# Side-chain swaps in a minibinder against a PemK/MazF family toxin

A histidine on a target loop lay among side chains from all three helices of the starting design, a 68-residue minibinder. The target was a type II toxin-antitoxin system PemK/MazF family toxin from the SAR202 cluster. All structures and binding outcomes described here were computed, and none came from an assay.

Target sequence: MLFMTTINLHHDDIILVPFPLSAPSPTKRRPAVVVSSDHYNSSTGEIIIAPITSRGRALPRVGDYTLLDWQEEGLHTTATVRARFVTMRSSHVLKTLGKLSRRDSQGLGQWIRRVLEL

Starting binder: DEEDVDPYEYFHEKGKKAAKEFNKMFKKAVKRRAAAGKDDEEDDDEFHDKVFKKFMKKMKKKKKKKKQ

Structure prediction before any mutation:
């Protein structure tokens, strides 16, 4: 293992991942948020993520979560979290971009509960 | 200069000033696409990448002018 990246991945981290995740040679890199708990992440070597897209629409889609503090969180434009949860190996993370603000962490948590009927 | 630059790595390195410039351009592009009734024609990521390419061309011209 090369020590070229920080590998401490935590709940609420905003990360850069290869995209599409299933491709053998992905040509794109996209941000995502780690929604899985620290216990899950450390115990399995995997993370559960929700992808982040730049907000390319004037009106957001129903069911998307729009980040309030995207700039402090390490993003360069307004962005949304999509309810397309994916499990991936933590070793495939390319870089940490930032971490959710307190209010986005709370808002995303409420959003996940609504999306999953919890 | 940086033909295969990933947008998310670029702004992570360049910081808030570059990001603010891009966000201003991107918001305008989003409004223009919506006004033209074309919101559904492109994937959001593809649209973002098109705007980023335009931004990088603008920044390349700006860098060339500073050298002169």
């Amino acid at each position: 293992m090369l020590f070229m990246t920080t590998i401490n991945l935590h709940h609420d981290d905003i990360i850069l991942v290869p995209f599409p995740l299933s491709a053998p040679s992905p040509t794109k890199r996209r941000p995502a948020v780690v929604v899985s708990s620290d216990h899950y992440n450390s115990s399995t070597g995997e993370i559960i993520i929700a992808p982040i897209t730049s907000r390319g629409r004037a009106l957001p889609r129903v069911g998307d979560y729009t980040l309030l503090d995207w700039q402090e969180e390490g993003l360069h434009t307004t962005a949304t979290v999509r309810a397309r949860f994916v499990t991936m190996r933590s070793s495939h993370v390319l870089k940490t971009l930032g971490k959710l603000s307190r209010r986005d962490s709370q808002g995303l948590g409420q959003w996940i509960r609504r999306v999953l009927e919890l | 200069d940086e033909e295969d630059v990933d947008p998310y790595e670029y702004f992570h390195e360049k910081g808030k000033k570059a990001a603010k410039e891009f966000n201003k351009m991107f918001k305008k592009a989003v409004k223009r696409r919506a006004a033209a009734g074309k919101d559904d024609e492109e994937d959001d990521d593809e649209f973002h990448d098109k705007v980023f390419k335009k931004f990088m061309k603008k920044m390349k011209k700006k860098k060339k002018k500073k050298k002169q």

Each round altered the parent sequence, meaning the best design up to that point. Target residues are always labelled as such, as in target His76, the histidine above; all others belong to the binder.

1. The first swap was Ala19→Arg, and the result was predicted to bind more tightly than the starting design. Both side chains packed from helix 2 against target His76. The longer arginine may have covered the ring better, although it gained no new partner. The swap was kept.

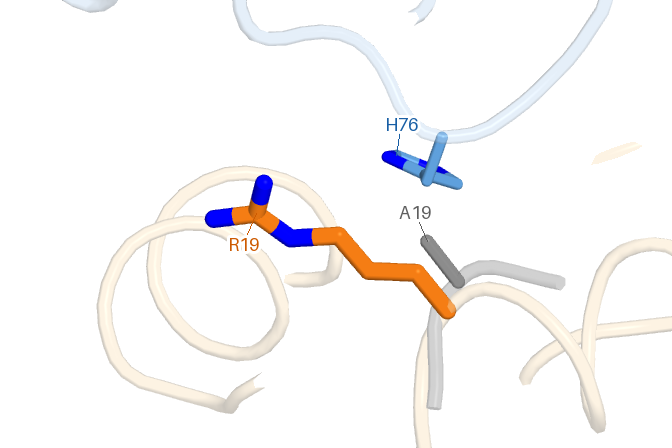
Ala19→Arg beside target His76, with the old side chain gray, the new one orange and the target blue. The close-ups each come from a single predicted structure, whose polar contacts are dashed; the text goes by what most predictions agree on, which may be fewer bonds.

2. The Phe22→Tyr variant's predicted grip was looser than before. Either ring lay against target His76 and Thr77 from helix 2. The added hydroxyl found no hydrogen bond to the target, so it may have been costly to bury. Phe22 stayed.

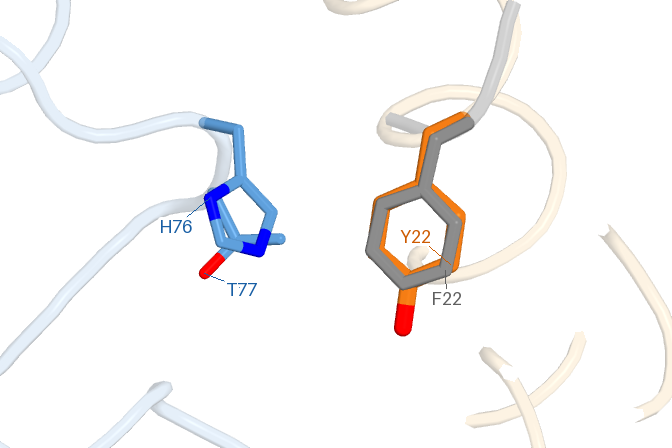
Phe22→Tyr with target His76 and Thr77.

3. The binder carrying Asp6→Asn outperformed the parent sequence in modelled binding. This loop residue still rested on target Arg29 and now also hydrogen-bonded to its backbone. An amide can donate a hydrogen bond where a carboxylate cannot, a plausible source of the gain. Asn6 was carried forward.

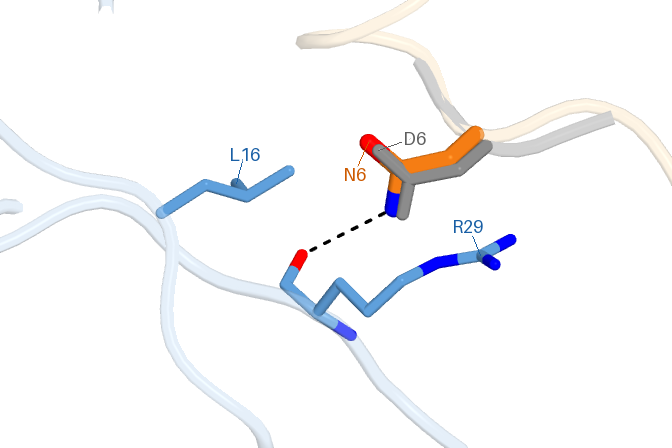
Asp6→Asn with target Leu16 and Arg29.

4. When Asn23→Ser + Ala34→Val + Asp39→Glu + Met59→Glu was introduced, the predicted complex was tighter. In helix 2, Ser23 only grazed target Trp70, where asparagine had packed, while Val34 settled against target Ala58, which alanine had scarcely reached. Loop residue Glu39 kept the contacts with target Arg57 and added a hydrogen bond to the backbone of target Ala58. Position 59 in helix 3 stayed off the interface. Elsewhere, Asp44 engaged target Gly56 and Arg57, and Phe47 left that glycine. A closer fit to this target loop may have helped, but no swap could be credited alone. All four were kept.

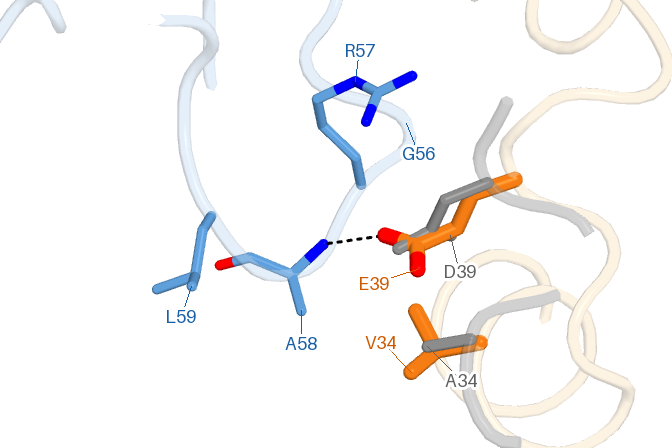
Asp39→Glu and Ala34→Val with target Gly56, Arg57, Ala58 and Leu59.

5. Asn6→Asp + Glu9→Arg + Phe26→Leu + Asp49→Ala was flagged for a large predicted loss of affinity. The binder could not be placed reliably, so its new contacts were unknown. Previously, Asn6 had bonded to the backbone of target Arg29, Glu9 and Asp49 had formed salt bridges with target Arg29 and Arg30 respectively, and Phe26 had covered target Ser54, Arg55 and Thr77. Poorer charge matching and lost packing were both plausible causes. The set was discarded.

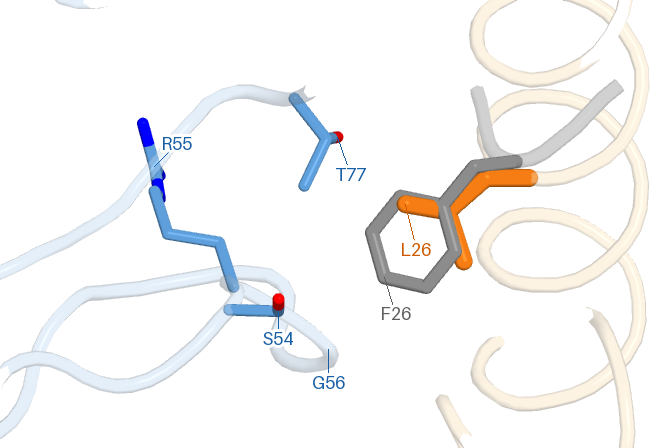
Phe26→Leu with target Ser54, Arg55, Gly56 and Thr77.

6. The Phe11→Leu variant's computed grip was about the same as before. Leucine took over the ring's contact with target His76 from helix 1, although Tyr8 lost touch with target Leu75. Aromaticity seemed dispensable here, but the parent sequence was retained.

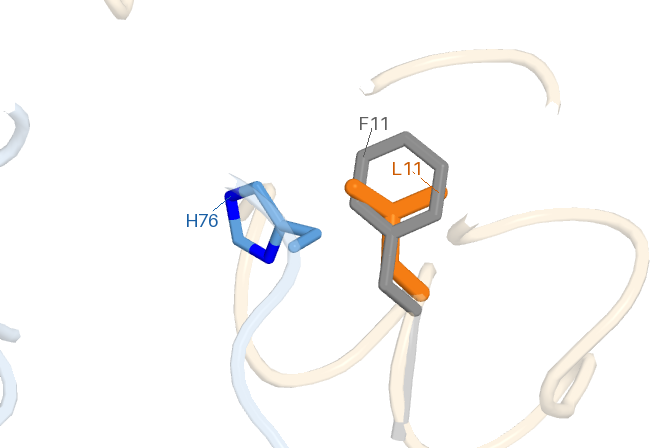
Phe11→Leu with target His76.

7. The binder carrying Asp4→Trp + Phe11→His + Asp45→Glu + His48→Thr fell far short of the parent sequence in predicted binding. Trp4 found no lasting partner, and His11 still met target His76. In helix 3, Glu45 hydrogen-bonded to target Ser54 instead of target Thr53, while Thr48 lacked the histidine's bond to target His76. Tyr8 and Asp44 also lost hydrogen bonds, suggesting a disturbed polar network. None of the swaps was kept.

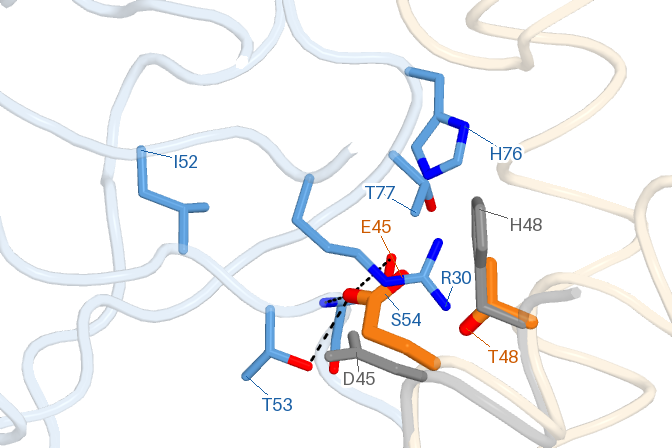
Asp45→Glu and His48→Thr with target Arg30, Thr53, Ser54 and His76.

8. With Phe26→Lys + Val30→Leu in helix 2, the modelled complex was weaker. Lys26 replaced the ring's packing with hydrogen bonds to target Thr77 and the backbone of target Arg55. Leu30 reached that arginine in addition to target Gly56 and Arg57. Among other shifts, Phe22 left target Thr77 and Tyr8 lost its bond to target Ser54. The new polar contacts may have been poor compensation for an aromatic face, though neither swap was isolated. Both were dropped.

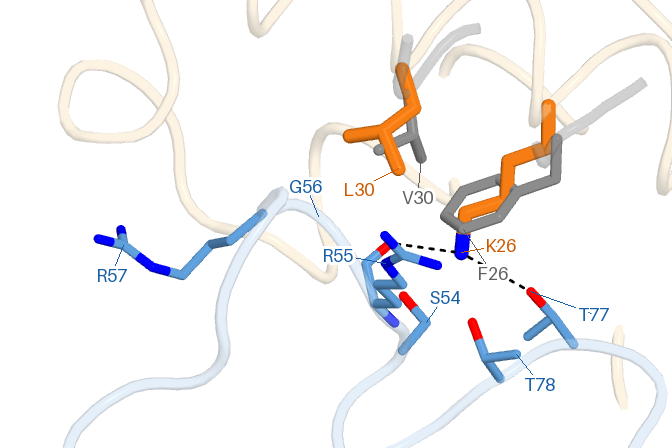
Phe26→Lys and Val30→Leu with target Arg55, Gly56, Arg57 and Thr77.

9. Asp4→Asn registered as making little difference to predicted affinity. Either residue merely brushed target Arg29 from the N-terminal loop, so the charge probably had little to contribute. Asp4 stayed.

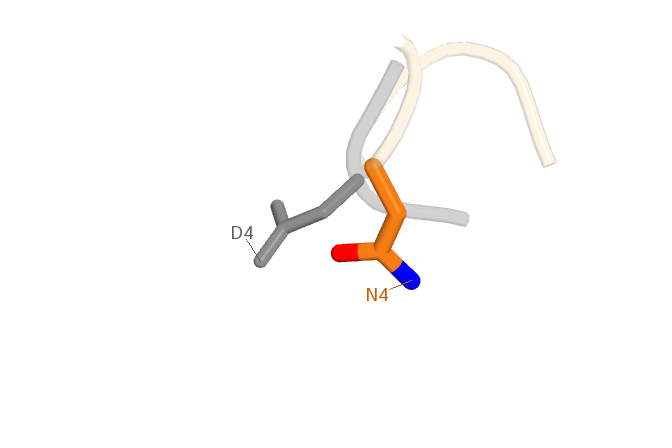
Asp4→Asn, with no target residue near enough to be drawn.

10. The next round evaluated Ser23→Gly + Asp44→Pro, which gave a looser predicted binder than the parent sequence. Position 23 remained marginal to the interface. In helix 3, Pro44 gave up the aspartate's salt bridge with target Arg57 and its hydrogen bond to the backbone of target Gly56. Val30 and Glu39 also lost contacts with that arginine. These losses, or glycine's low helix propensity, could have been responsible. The pair was rejected.

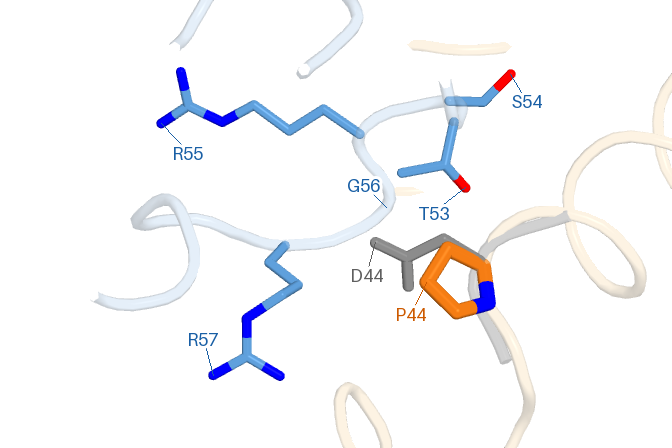
Asp44→Pro with target Thr53, Ser54, Gly56 and Arg57.

11. The His12→Phe variant's predicted grip was essentially unchanged. Both rings leaned from helix 1 onto target Lys95 and Leu97, suggesting that shape mattered more than polarity. A new salt bridge between Asp44 and target Arg61 brought no evident benefit. His12 remained.

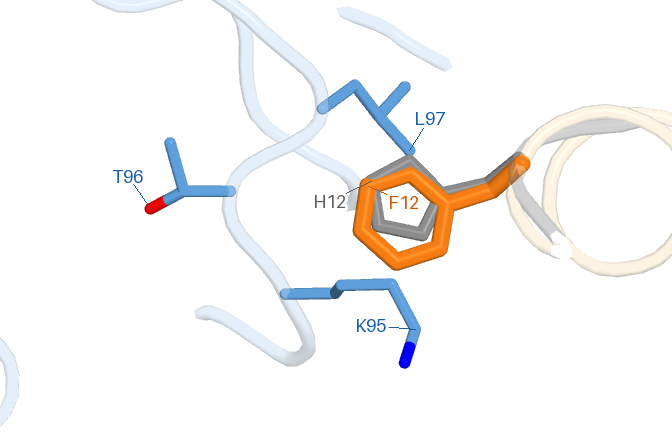
His12→Phe with target Lys95, Thr96 and Leu97.

12. The binder carrying Asp49→Leu roughly matched the parent sequence in computed binding. This helix 3 position traded its salt bridge with target Arg30 for packing on target Pro26 and Thr27, while Glu39 and Asp45 lost some contacts. Either the trade was even or the bridge was worth little. The swap was not adopted.

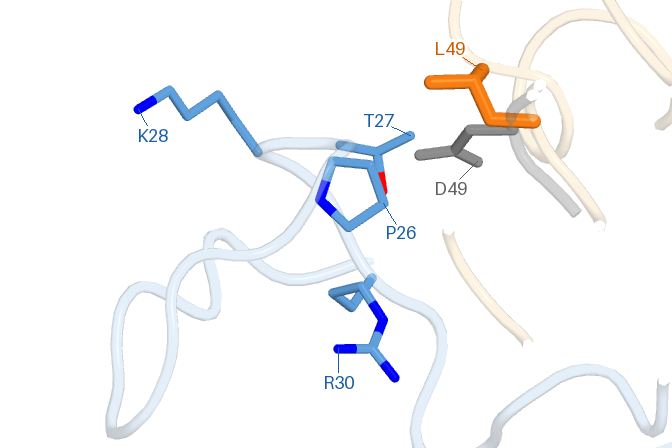
Asp49→Leu with target Pro26, Thr27, Lys28 and Arg30.

13. When Asp49→Ser was introduced, the predicted complex was about as tight as before. Serine lost the bridge to target Arg30 and made no stable contact in its place. The bridge therefore seemed dispensable, as ion pairs that compete with water often are. The parent sequence stood.

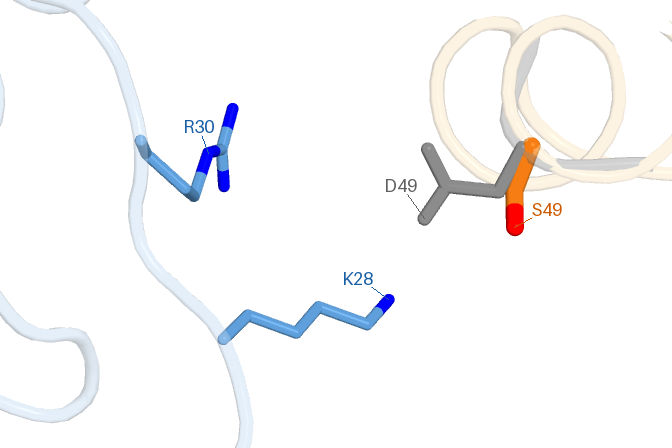
Asp49→Ser with target Lys28 and Arg30.

14. Asp45→Thr registered as roughly neutral for predicted affinity. Threonine still packed against target Arg30 but lost the packing and hydrogen bond with target Thr53, which apparently added little. Asp45 was retained.

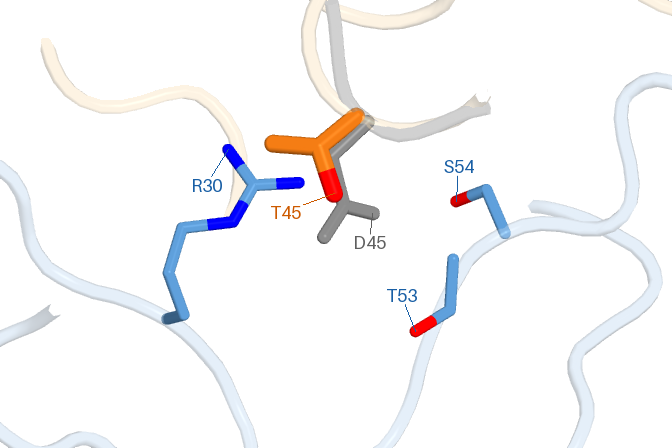
Asp45→Thr with target Arg30, Thr53 and Ser54.

15. This round evaluated Asp4→Pro + Glu9→Asp + Phe26→Tyr + Arg33→Met, and the result was predicted to bind more loosely. Pro4 had no steady partner. The shorter Asp9 in helix 1 paired with target Arg29 and Lys95 but no longer reached target Leu16. Tyr26 lost contact with target Ser54, and Met33 lay against target Arg55 without arginine's bond to the backbone of target Gly56. Tyr8, Val30 and Val34 also lost packing, so the cost may have been widely spread. The set was dropped.

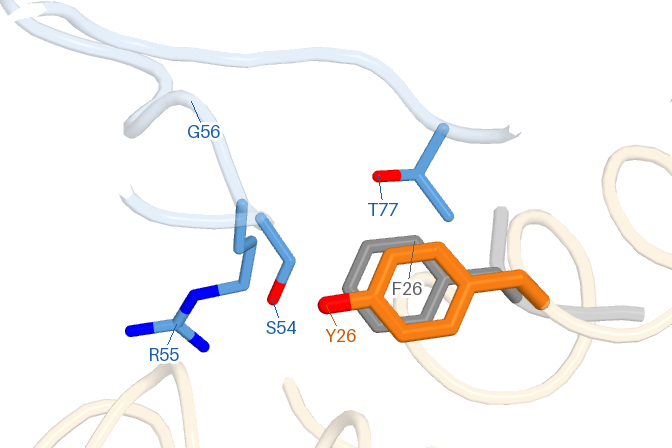
Phe26→Tyr with target Ser54, Arg55, Gly56 and Thr77.

16. The Pro7→Ser + Arg33→His + Val34→Tyr + Asp40→Trp variant's modelled grip was far looser than before. Ser7 gained a hydrogen bond to target His76, and Tyr34 still met target Ala58. However, His33 lost hold of the target, and loop residue Trp40 exchanged a salt bridge with target Arg57 for packing on target Arg55. Val30 came away from target Gly56 and Arg57, suggesting that the combination fitted this loop poorly. Nothing was carried forward.

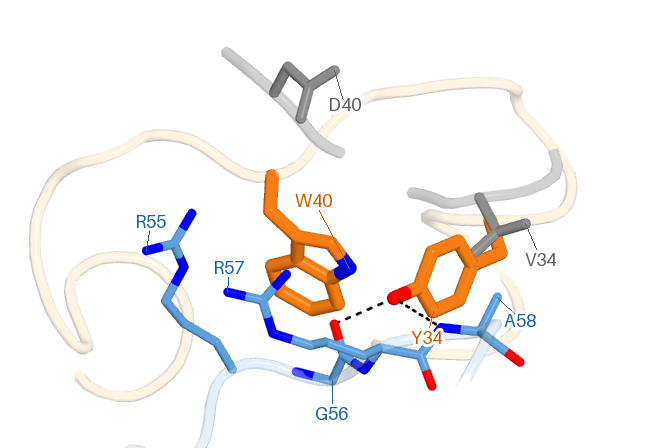
Val34→Tyr and Asp40→Trp with target Arg55, Gly56, Arg57 and Ala58.

17. The binder carrying Phe11→Leu + Asp43→Pro outperformed the parent sequence in predicted binding. Leu11 kept the contact with target His76, and loop position 43 had no steady partner before or after. Arg33 gained packing on target Gly56, while Asp45 lost its bond to target Thr53. Since Leu11 alone had been neutral in round 6, the gain pointed to Pro43, by itself or with the leucine. The contacts did not clearly explain it, though proline may have stiffened the loop before helix 3. Both swaps were kept.

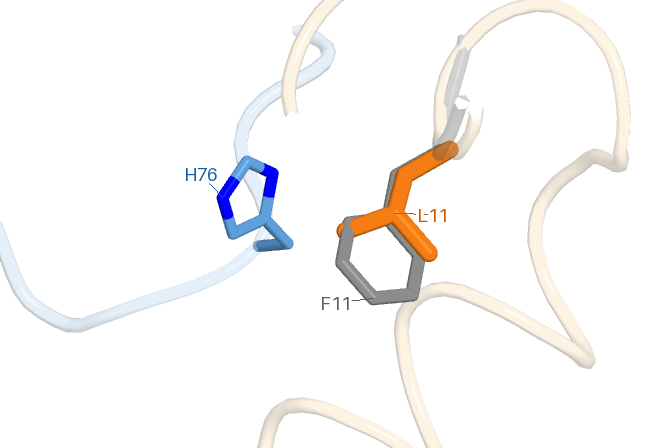
Phe11→Leu beside target His76.

18. When Phe26→Leu was introduced alone, the predicted complex was far weaker. The ring had spanned target Arg55, Gly56 and Thr77, whereas leucine reached only the threonine. The binder shifted, giving His12, Glu13 and Arg19 new contacts but pulling Tyr8 from target Leu16 and Ser54. The broad phenyl ring probably helped seat the whole binder.

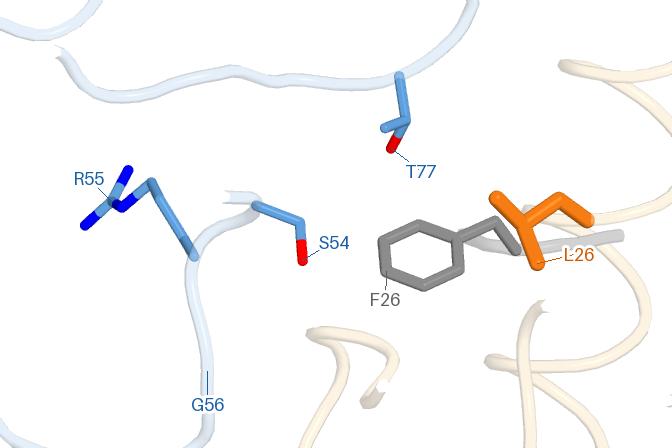
Phe26→Leu beside target Ser54, Arg55, Gly56 and Thr77.

19. Ser23→Gln + Val30→Ala + Asp45→Glu + His48→Asn was flagged for a large drop in computed affinity. Gln23 added a hydrogen bond to the backbone of target His76, Glu45 bonded to target Ser54, and Asn48 preserved the histidine's contacts. Yet Ala30 surrendered valine's packing on target Gly56 and Arg57, Phe22 left target Thr77, and Asp44 lost its bond to target Gly56. The added hydrogen bonds apparently could not offset these losses, though no single swap could be blamed. All were discarded.

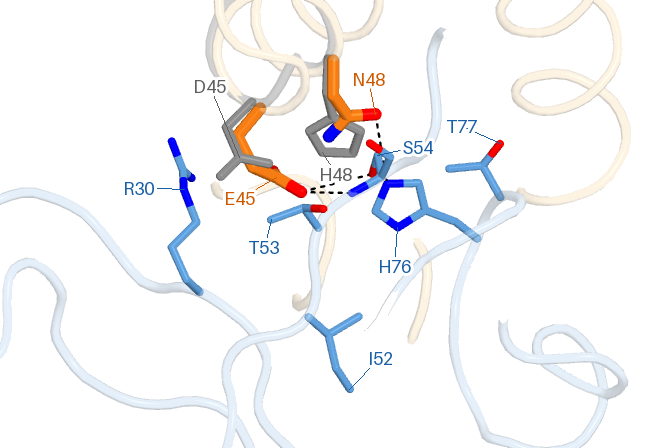
Asp45→Glu and His48→Asn with target Arg30, Thr53, Ser54 and His76.

The best design came from round 17 and carried Asp6→Asn + Phe11→Leu + Ala19→Arg + Asn23→Ser + Ala34→Val + Asp39→Glu + Asp43→Pro + Met59→Glu. Its interface was modelled with confidence, and its predicted binding was far better than that of the start.

Final binder: DEEDVNPYEYLHEKGKKARKEFSKMFKKAVKRRVAAGKEDEEPDDEFHDKVFKKFMKKEKKKKKKKKQ

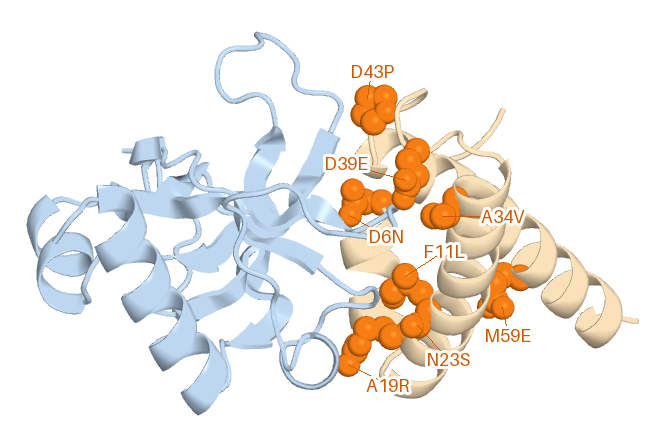
The final complex, with the target pale blue, the binder pale orange and side chains that differ from the start as orange spheres.

The predictions favored a binder that laid Phe26 across target Arg55, Gly56 and Thr77 and surrounded target His76 with Tyr8, Phe22, His48, arginine rather than alanine at 19, and leucine or phenylalanine at 11. At target Arg29, they favored an amide at 6 bonding to the backbone, alongside the salt bridge from Glu9. Along target Gly56 to Ala58, the best design offered compact valines at 30 and 34, a hydrogen bond from Arg33, and acids at 39, 40 and 44 around target Arg57, with proline at 43. Those preferences were less certain because they came from combined swaps.

Positions 4, 12, 45 and 49 tolerated the single swaps tried. The clearest things to avoid were leucine at 26 and tyrosine at 22. The predictions also disfavored every combination that replaced Phe26, Val30, Arg33 or His48, or that removed an acid paired with target Arg57, even when new hydrogen bonds formed elsewhere.